# Designing a nanobody against a DUF1059 protein

The target is a DUF1059 domain-containing protein from Methanosarcinales.

Target sequence: MKIVKCSDLGFKCNFMAAGNELEEVEKDIFDHIEKEHKEELDKMSEDDIDHLKHRVSTLLGRSCGCGALHTDDL

Starting nanobody, numbered sequentially: QLQLVESGGGLVQAGGSLRLSCTASGSTGRMGWFRQGPGKEREFVAVISRYFLVTYYVDSVKGRFTISRDNAKNTLYLQMNSLKSEDTAVYYCAADTDRDDEFDYWGKGTRVTVSS

Predicted starting complex, target first:
Amino acid sequence: MKIVKCSDLGFKCNFMAAGNELEEVEKDIFDHIEKEHKEELDKMSEDDIDHLKHRVSTLLGRSCGCGALHTDDL
Amino acid sequence: QLQLVESGGGLVQAGGSLRLSCTASGSTGRMGWFRQGPGKEREFVAVISRYFLVTYYVDSVKGRFTISRDNAKNTLYLQMNSLKSEDTAVYYCAADTDRDDEFDYWGKGTRVTVSS
């Protein structure tokens, strides 16, 4: 089970996306942010948006860096 | 009001490729492609979000069509590969500018004909 909380991305928001597939969870959290936090997105630069994308990827363990999220961290 | 102008339609042989474009007169939220075949209702083809570029496709085009957008140019694209006669339709560009789940703005369409 993969989980991303909207609050972990810096929004005052209780939404969380959860599911078994990384791509589906990623799509769900991004759809939520675009729908419910549009005004905040409008204030962000392209770099800020890219940072959010990387943050979500890291939280889901997609990074190719030094490590990935352990499955038992949920 | 927001205006959407499609281009790139035409006649193409089955198995061929075609790239559609749609230029918006201003900023948009989600953008998408719909199509209407002869004697059929308009059907969903693909949609792409504004900020994170999240995409969804109808099953019949998955793996063959690719939706994309360039926000700096207010332009939406549809790359159509491995075209089939069933893809023959008028293709419409659609956009929203509000948080509702409906597309509020529509282009006049561009005709795609796939010959066998």

All structures and binding effects here are predicted by computation, and none is measured.

## Arg99 to Tyr

What happens when the binder's CDR3 loop trades Arg99 for Tyr?

Result: The mutant is predicted to bind better and becomes the incumbent. Arginine rests against target Lys38, whereas tyrosine lies against target Glu34 and Lys35 and hydrogen bonds to Glu34. This apparently outweighs losing the salt bridge from binder Asp101 to target Lys35.

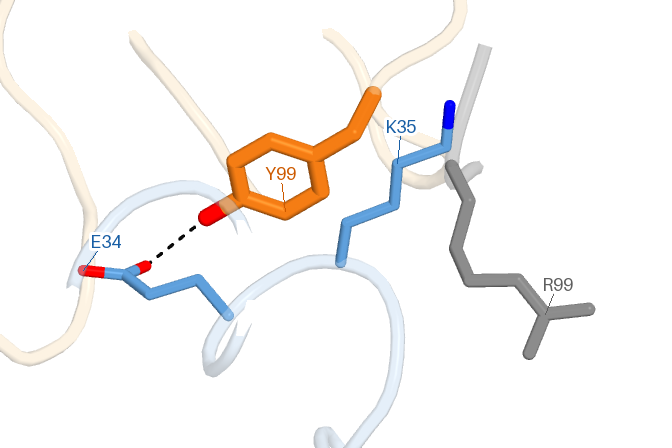
Arg99 to Tyr, with the old side chain gray, the new one orange, and target Glu34 and Lys35 blue. In every panel, a dashed line is a polar contact in that particular model; only those that persist from model to model count as bonds in the text.

## Ser49 to Arg, Phe52 to Gly

What if CDR2 takes both Ser49 to Arg and Phe52 to Gly?

Result: Predicted binding is greatly reduced, and no reliable complex emerges. In the incumbent, Ser49 hydrogen bonds to target Glu34, while Phe52 nestles among the target's helical Phe30, Ile33, Leu41, Ile49 and Leu52. Glycine cannot fill that hydrophobic patch, though either change could be responsible.

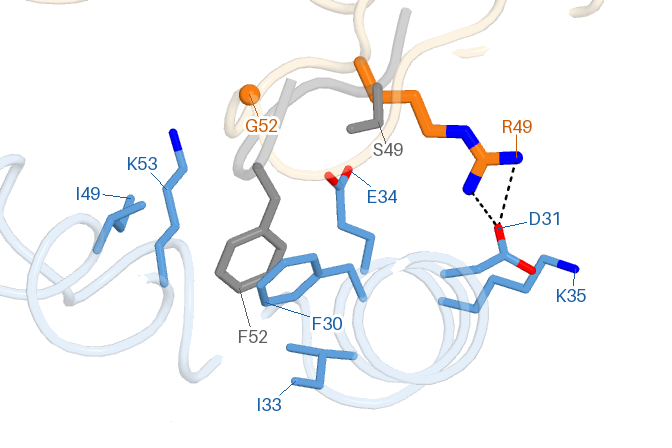
Ser49 to Arg and Phe52 to Gly, near target Phe30, Glu34 and Ile49.

## Arg50 to Gly

How does the binder fare with Arg50 to Gly in CDR2?

Result: Predicted binding is essentially unchanged, so the incumbent stays. Position 50 hydrogen bonds to target Glu34 through its backbone, which glycine preserves. Shifts elsewhere may cancel out: binder Arg30 gains a salt bridge to target Asp31, for instance, while binder Thr55 loses its bond to target Lys27.

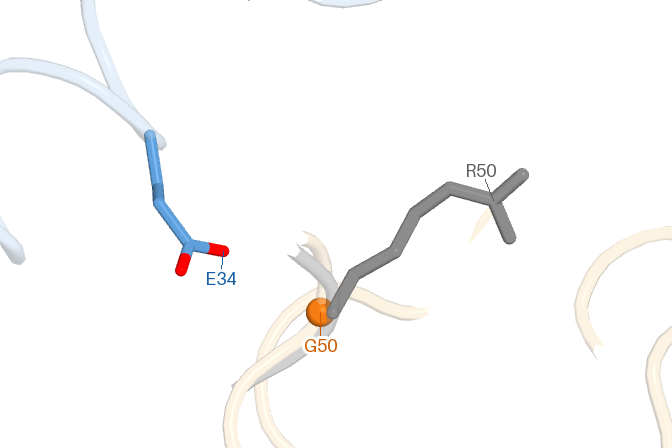
Arg50 to Gly beside target Glu34.

## Phe52 to Tyr

What does one added hydroxyl do when binder Phe52 becomes Tyr?

Result: This mutant is predicted to bind far worse and cannot be placed with confidence. The patch around Phe52 probably lacks room for a hydroxyl, or a partner to offset the cost of burying it.

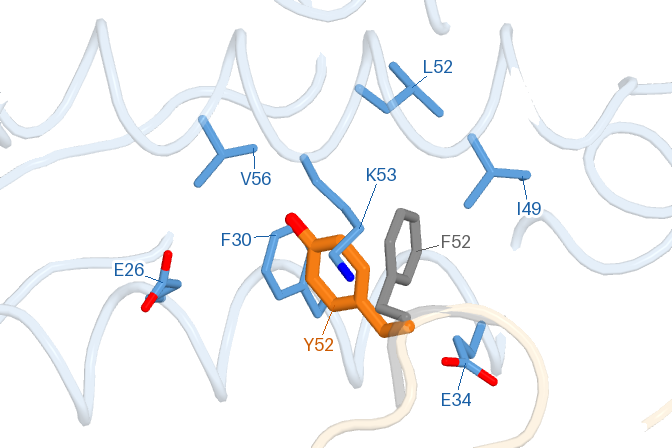
Phe52 to Tyr overlaid on the earlier pose, near target Phe30, Ile49 and Leu52.

## Val54 to His

Further along CDR2, what follows from Val54 to His?

Result: Predicted binding is sharply reduced. Valine sits against target Lys27 and Phe30, but histidine only grazes Lys27, and binder Thr55 loses its backbone bond to that lysine. The larger, more polar ring seems to fit poorly.

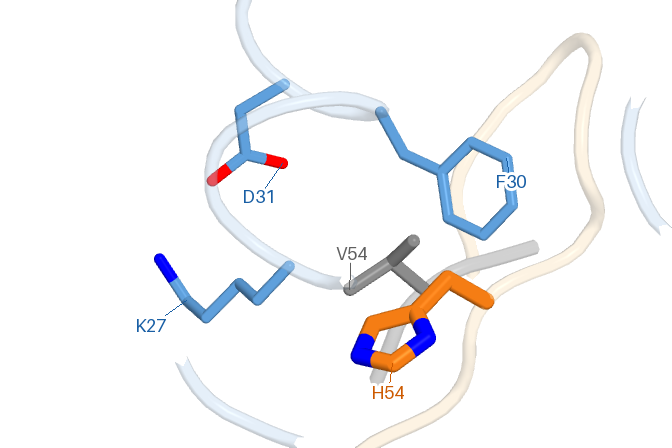
Val54 to His with target Lys27, Phe30 and Asp31.

## Tyr99 to Leu

How does an aliphatic side chain compare when binder Tyr99 becomes Leu?

Result: The mutant is predicted to bind worse. Leucine merely brushes target Lys38, giving up tyrosine's contacts with target Glu34 and Lys35. The missing ring and hydroxyl probably explain the loss.

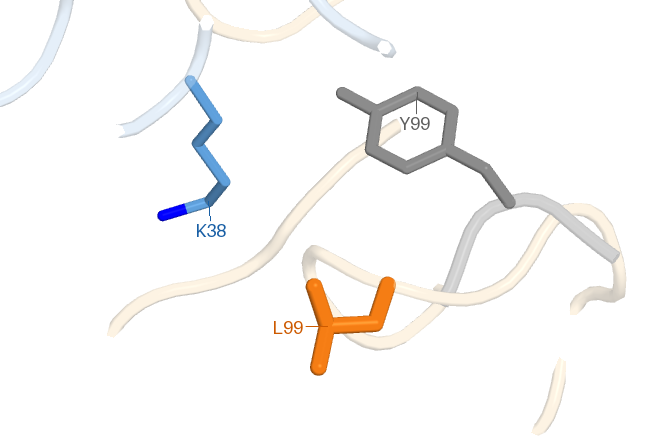
Tyr99 to Leu near target Lys38.

## Val54 to Ile

What difference does one extra carbon make when binder Val54 becomes Ile?

Result: Predicted binding is reduced. Both side chains lie against target Lys27 and Phe30, so the contacts do not explain the difference.

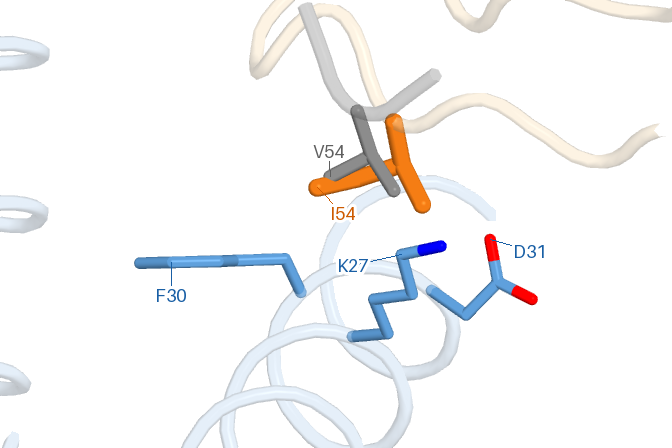
Val54 to Ile beside target Lys27, Phe30 and Asp31.

## Leu53 to Ser

What would you expect from Leu53 to Ser, also in CDR2?

Result: The mutant is predicted to bind much worse, with no dependable placement on the target. Leucine hardly meets target Glu34, so direct contacts offer little explanation. It may instead support the loop that presents binder Phe52.

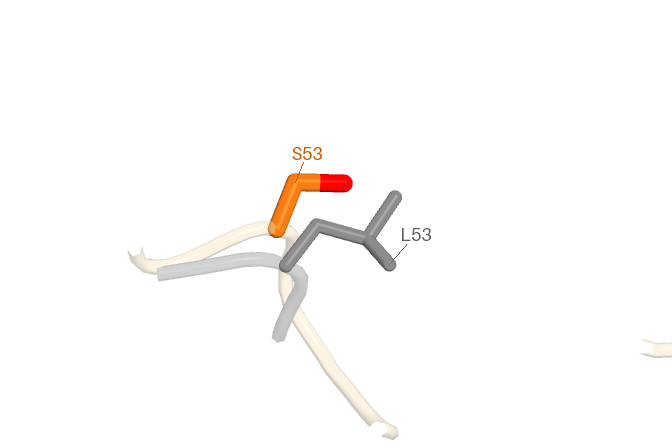
Leu53 to Ser overlaid on the earlier pose, with no target residue close enough to draw.

## Ser49 to Lys

What if binder Ser49 becomes a positively charged Lys?

Result: Predicted binding is reduced. Lysine forms a salt bridge with target Asp31 but forfeits serine's hydrogen bond to target Glu34. A short polar group seems to suit this spot better than a long charged one.

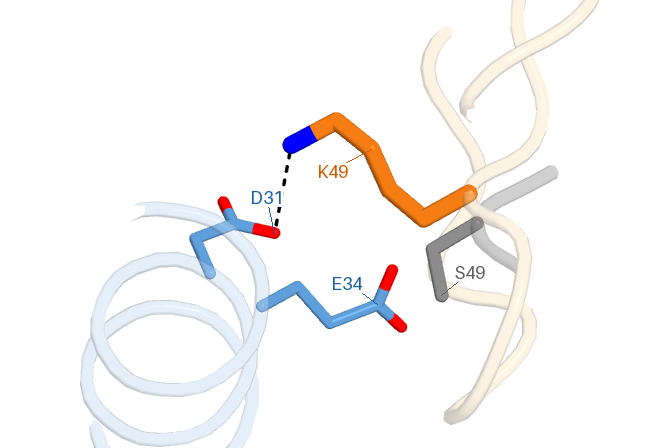
Ser49 to Lys with target Asp31 and Glu34.

## Gly29 to Tyr, Arg50 to Lys

How do Gly29 to Tyr in CDR1 and Arg50 to Lys in CDR2 fare together?

Result: Predicted binding is improved, and both changes join Tyr99 in the incumbent. Where glycine has no lasting contact, Tyr29 leans on target Lys38 and Asp42 and hydrogen bonds to Asp42. Lys50 keeps the backbone bond to target Glu34, and binder Asp101 regains its salt bridge with target Lys35. The tyrosine's added surface is a plausible cause, but neither change is tested alone.

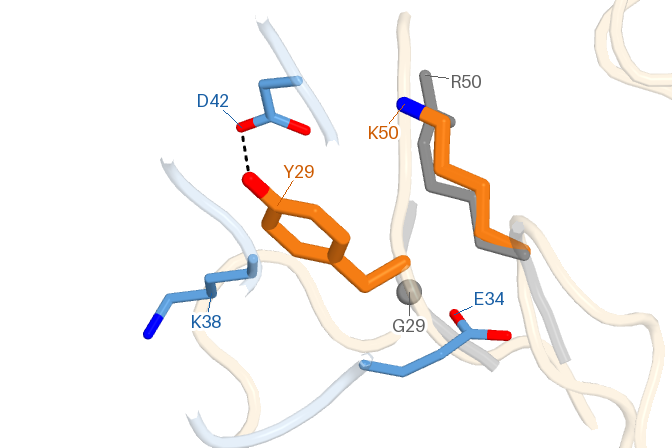
Gly29 to Tyr and Arg50 to Lys, with target Glu34, Lys38 and Asp42.

## Thr55 to Tyr

What does Thr55 to Tyr do at the end of CDR2?

Result: The mutant is predicted to bind worse than the new incumbent. Threonine's backbone bonds to target Lys27, whereas tyrosine hydrogen bonds to target Ser45 and Asp48 with the nanobody docked differently. That arrangement is presumably less favorable overall.

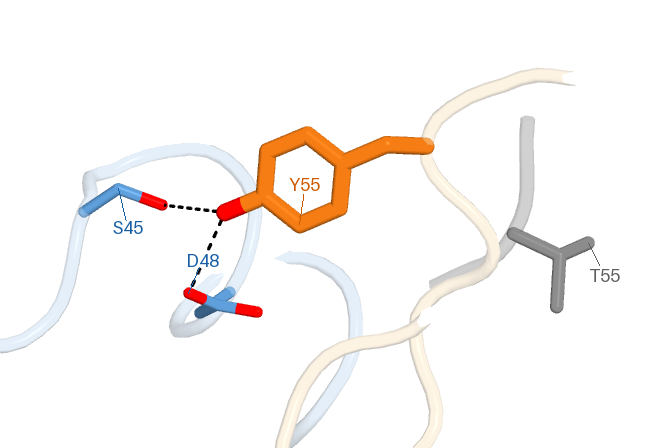
Thr55 to Tyr in the new pose, with target Ser45 and Asp48.

## Tyr99 to Glu

What if binder Tyr99 becomes a negatively charged Glu?

Result: Predicted binding is greatly reduced. In the incumbent, tyrosine spans target Glu34, Lys35 and Lys38, but glutamate keeps only the Lys38 contact. The hydrogen bond to Glu34 disappears, and nearby target acids may repel the new charge.

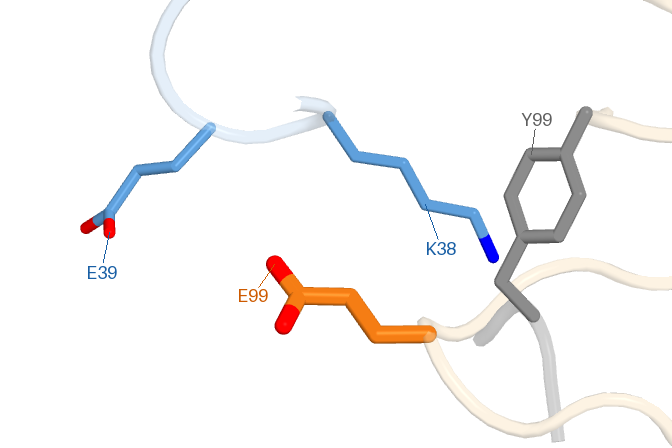
Tyr99 to Glu near target Lys38 and Glu39.

## Tyr29 to Ile, Tyr51 to Phe

How does the binder respond to Tyr29 to Ile combined with Tyr51 to Phe in CDR2?

Result: It is predicted to bind far worse. Ile29 still touches target Lys38, and Phe51 still lies against target Glu34 and Leu41, but both hydrogen bonds to target Asp42 vanish. Those bonds probably matter, although their separate contributions are unknown.

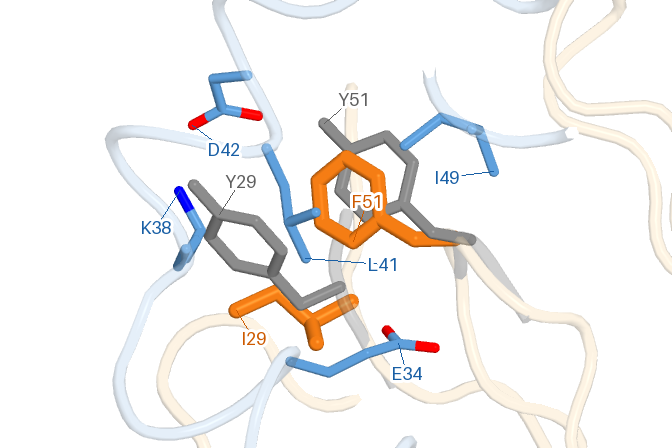
Tyr29 to Ile and Tyr51 to Phe, near target Lys38, Leu41 and Asp42.

## Tyr29 to Asn, Tyr99 to Trp

What comes of pairing Tyr29 to Asn with Tyr99 to Trp in the binder?

Result: Predicted binding is reduced. Asn29 reaches target Lys38 but not Asp42, and Trp99 covers target Asp31, Glu34 and Lys35 without tyrosine's hydrogen bond. Binder Tyr51 also loses target Ile49, and binder Asp101 its salt bridge. Either change could account for the decline.

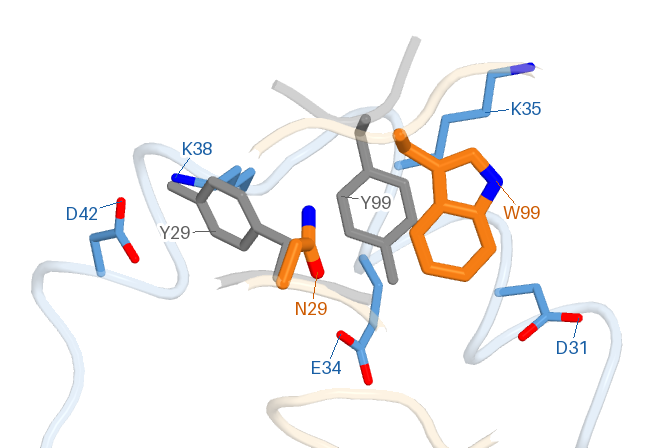
Tyr29 to Asn and Tyr99 to Trp, with target Glu34, Lys35, Lys38 and Asp42.

## Tyr51 to Arg

What happens if binder Tyr51 becomes Arg?

Result: This mutant is predicted to bind worse. Arginine gains a salt bridge with target Glu46 and hydrogen bonds to the target backbone at Leu41 and Met44. However, neither it nor binder Tyr29 now bonds to target Asp42, a loss the new contacts apparently cannot repay.

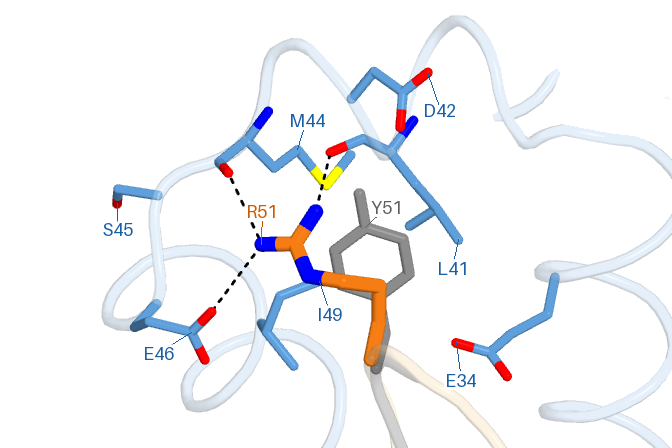
Tyr51 to Arg among target Leu41, Asp42, Met44 and Glu46.

## Tyr51 to Leu, Asp101 to Arg

What about Tyr51 to Leu in CDR2 together with Asp101 to Arg in CDR3?

Result: Predicted binding is severely reduced, and the modelled complex is too uncertain to interpret. Leucine lacks the hydroxyl that bonds to target Asp42, and arginine reverses the charge that pairs with target Lys35. Either or both may contribute.

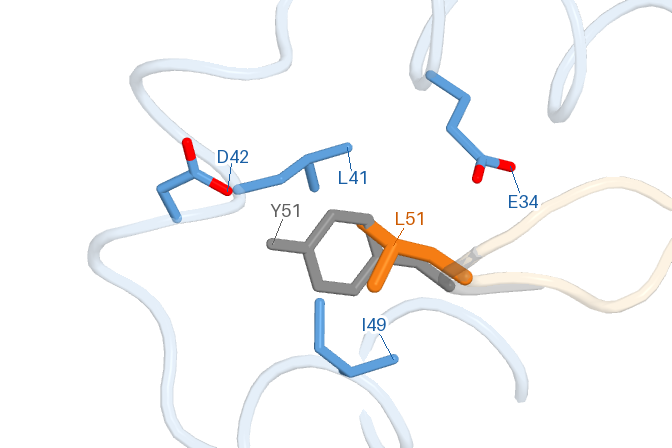
Tyr51 to Leu with target Glu34, Leu41, Asp42 and Ile49.

## Ser49 to Arg, Phe52 to Met

How does the binder fare with Ser49 to Arg and Phe52 to Met?

Result: The mutant is predicted to bind far worse. Arg49 trades the hydrogen bond to target Glu34 for a salt bridge with target Asp31. Met52 stays in the hydrophobic patch but loses target Ile33 and Ile49. A flexible chain may fill it less well than a ring, though the two changes cannot be separated.

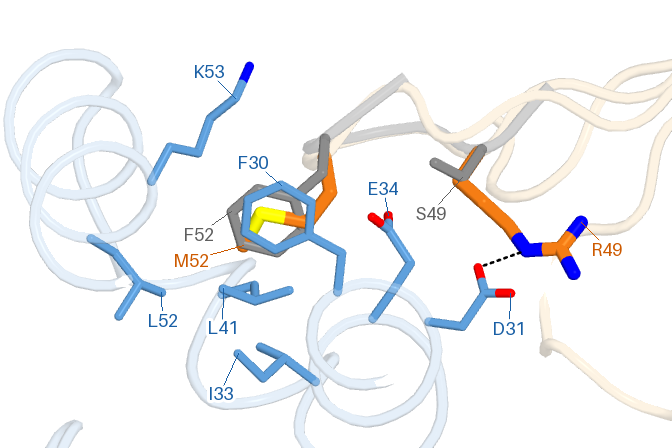
Ser49 to Arg and Phe52 to Met, near target Phe30, Asp31, Ile33 and Glu34.

## What this target wants from a binder

The best design carries Gly29 to Tyr, Arg50 to Lys and Arg99 to Tyr. It is predicted to bind far better than the starting nanobody, with moderate confidence in the modelled interface.

Final sequence: QLQLVESGGGLVQAGGSLRLSCTASGSTYRMGWFRQGPGKEREFVAVISKYFLVTYYVDSVKGRFTISRDNAKNTLYLQMNSLKSEDTAVYYCAADTDYDDEFDYWGKGTRVTVSS

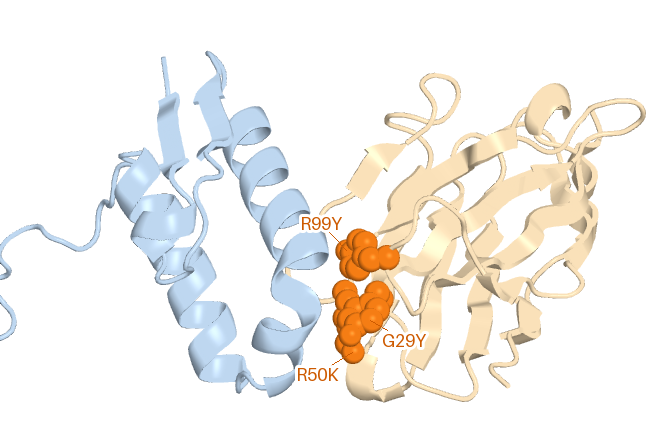
The final complex, with the target pale blue, the binder pale orange and the changed side chains as orange spheres.

The predictions favor phenylalanine at binder position 52 to fill the hydrophobic patch, followed by Leu53 and a compact Val54. Around this core they favor hydrogen bond donors facing the target's acids: binder Tyr29 and Tyr51 for Asp42, and binder Ser49 and Tyr99 for Glu34. The binder backbone at positions 50 to 52 also holds Glu34, and position 50 appears tolerant of different side chains. Binder Thr55, Tyr56 and Asp101 add polar links to target Lys27, Asp31 and Lys35, respectively.

The predictions disfavor a hydroxyl at binder position 52, serine at 53, extra bulk at 54 or 55, long cations at 49, and replacing the tyrosines that bond to Glu34 and Asp42, even in exchange for a salt bridge.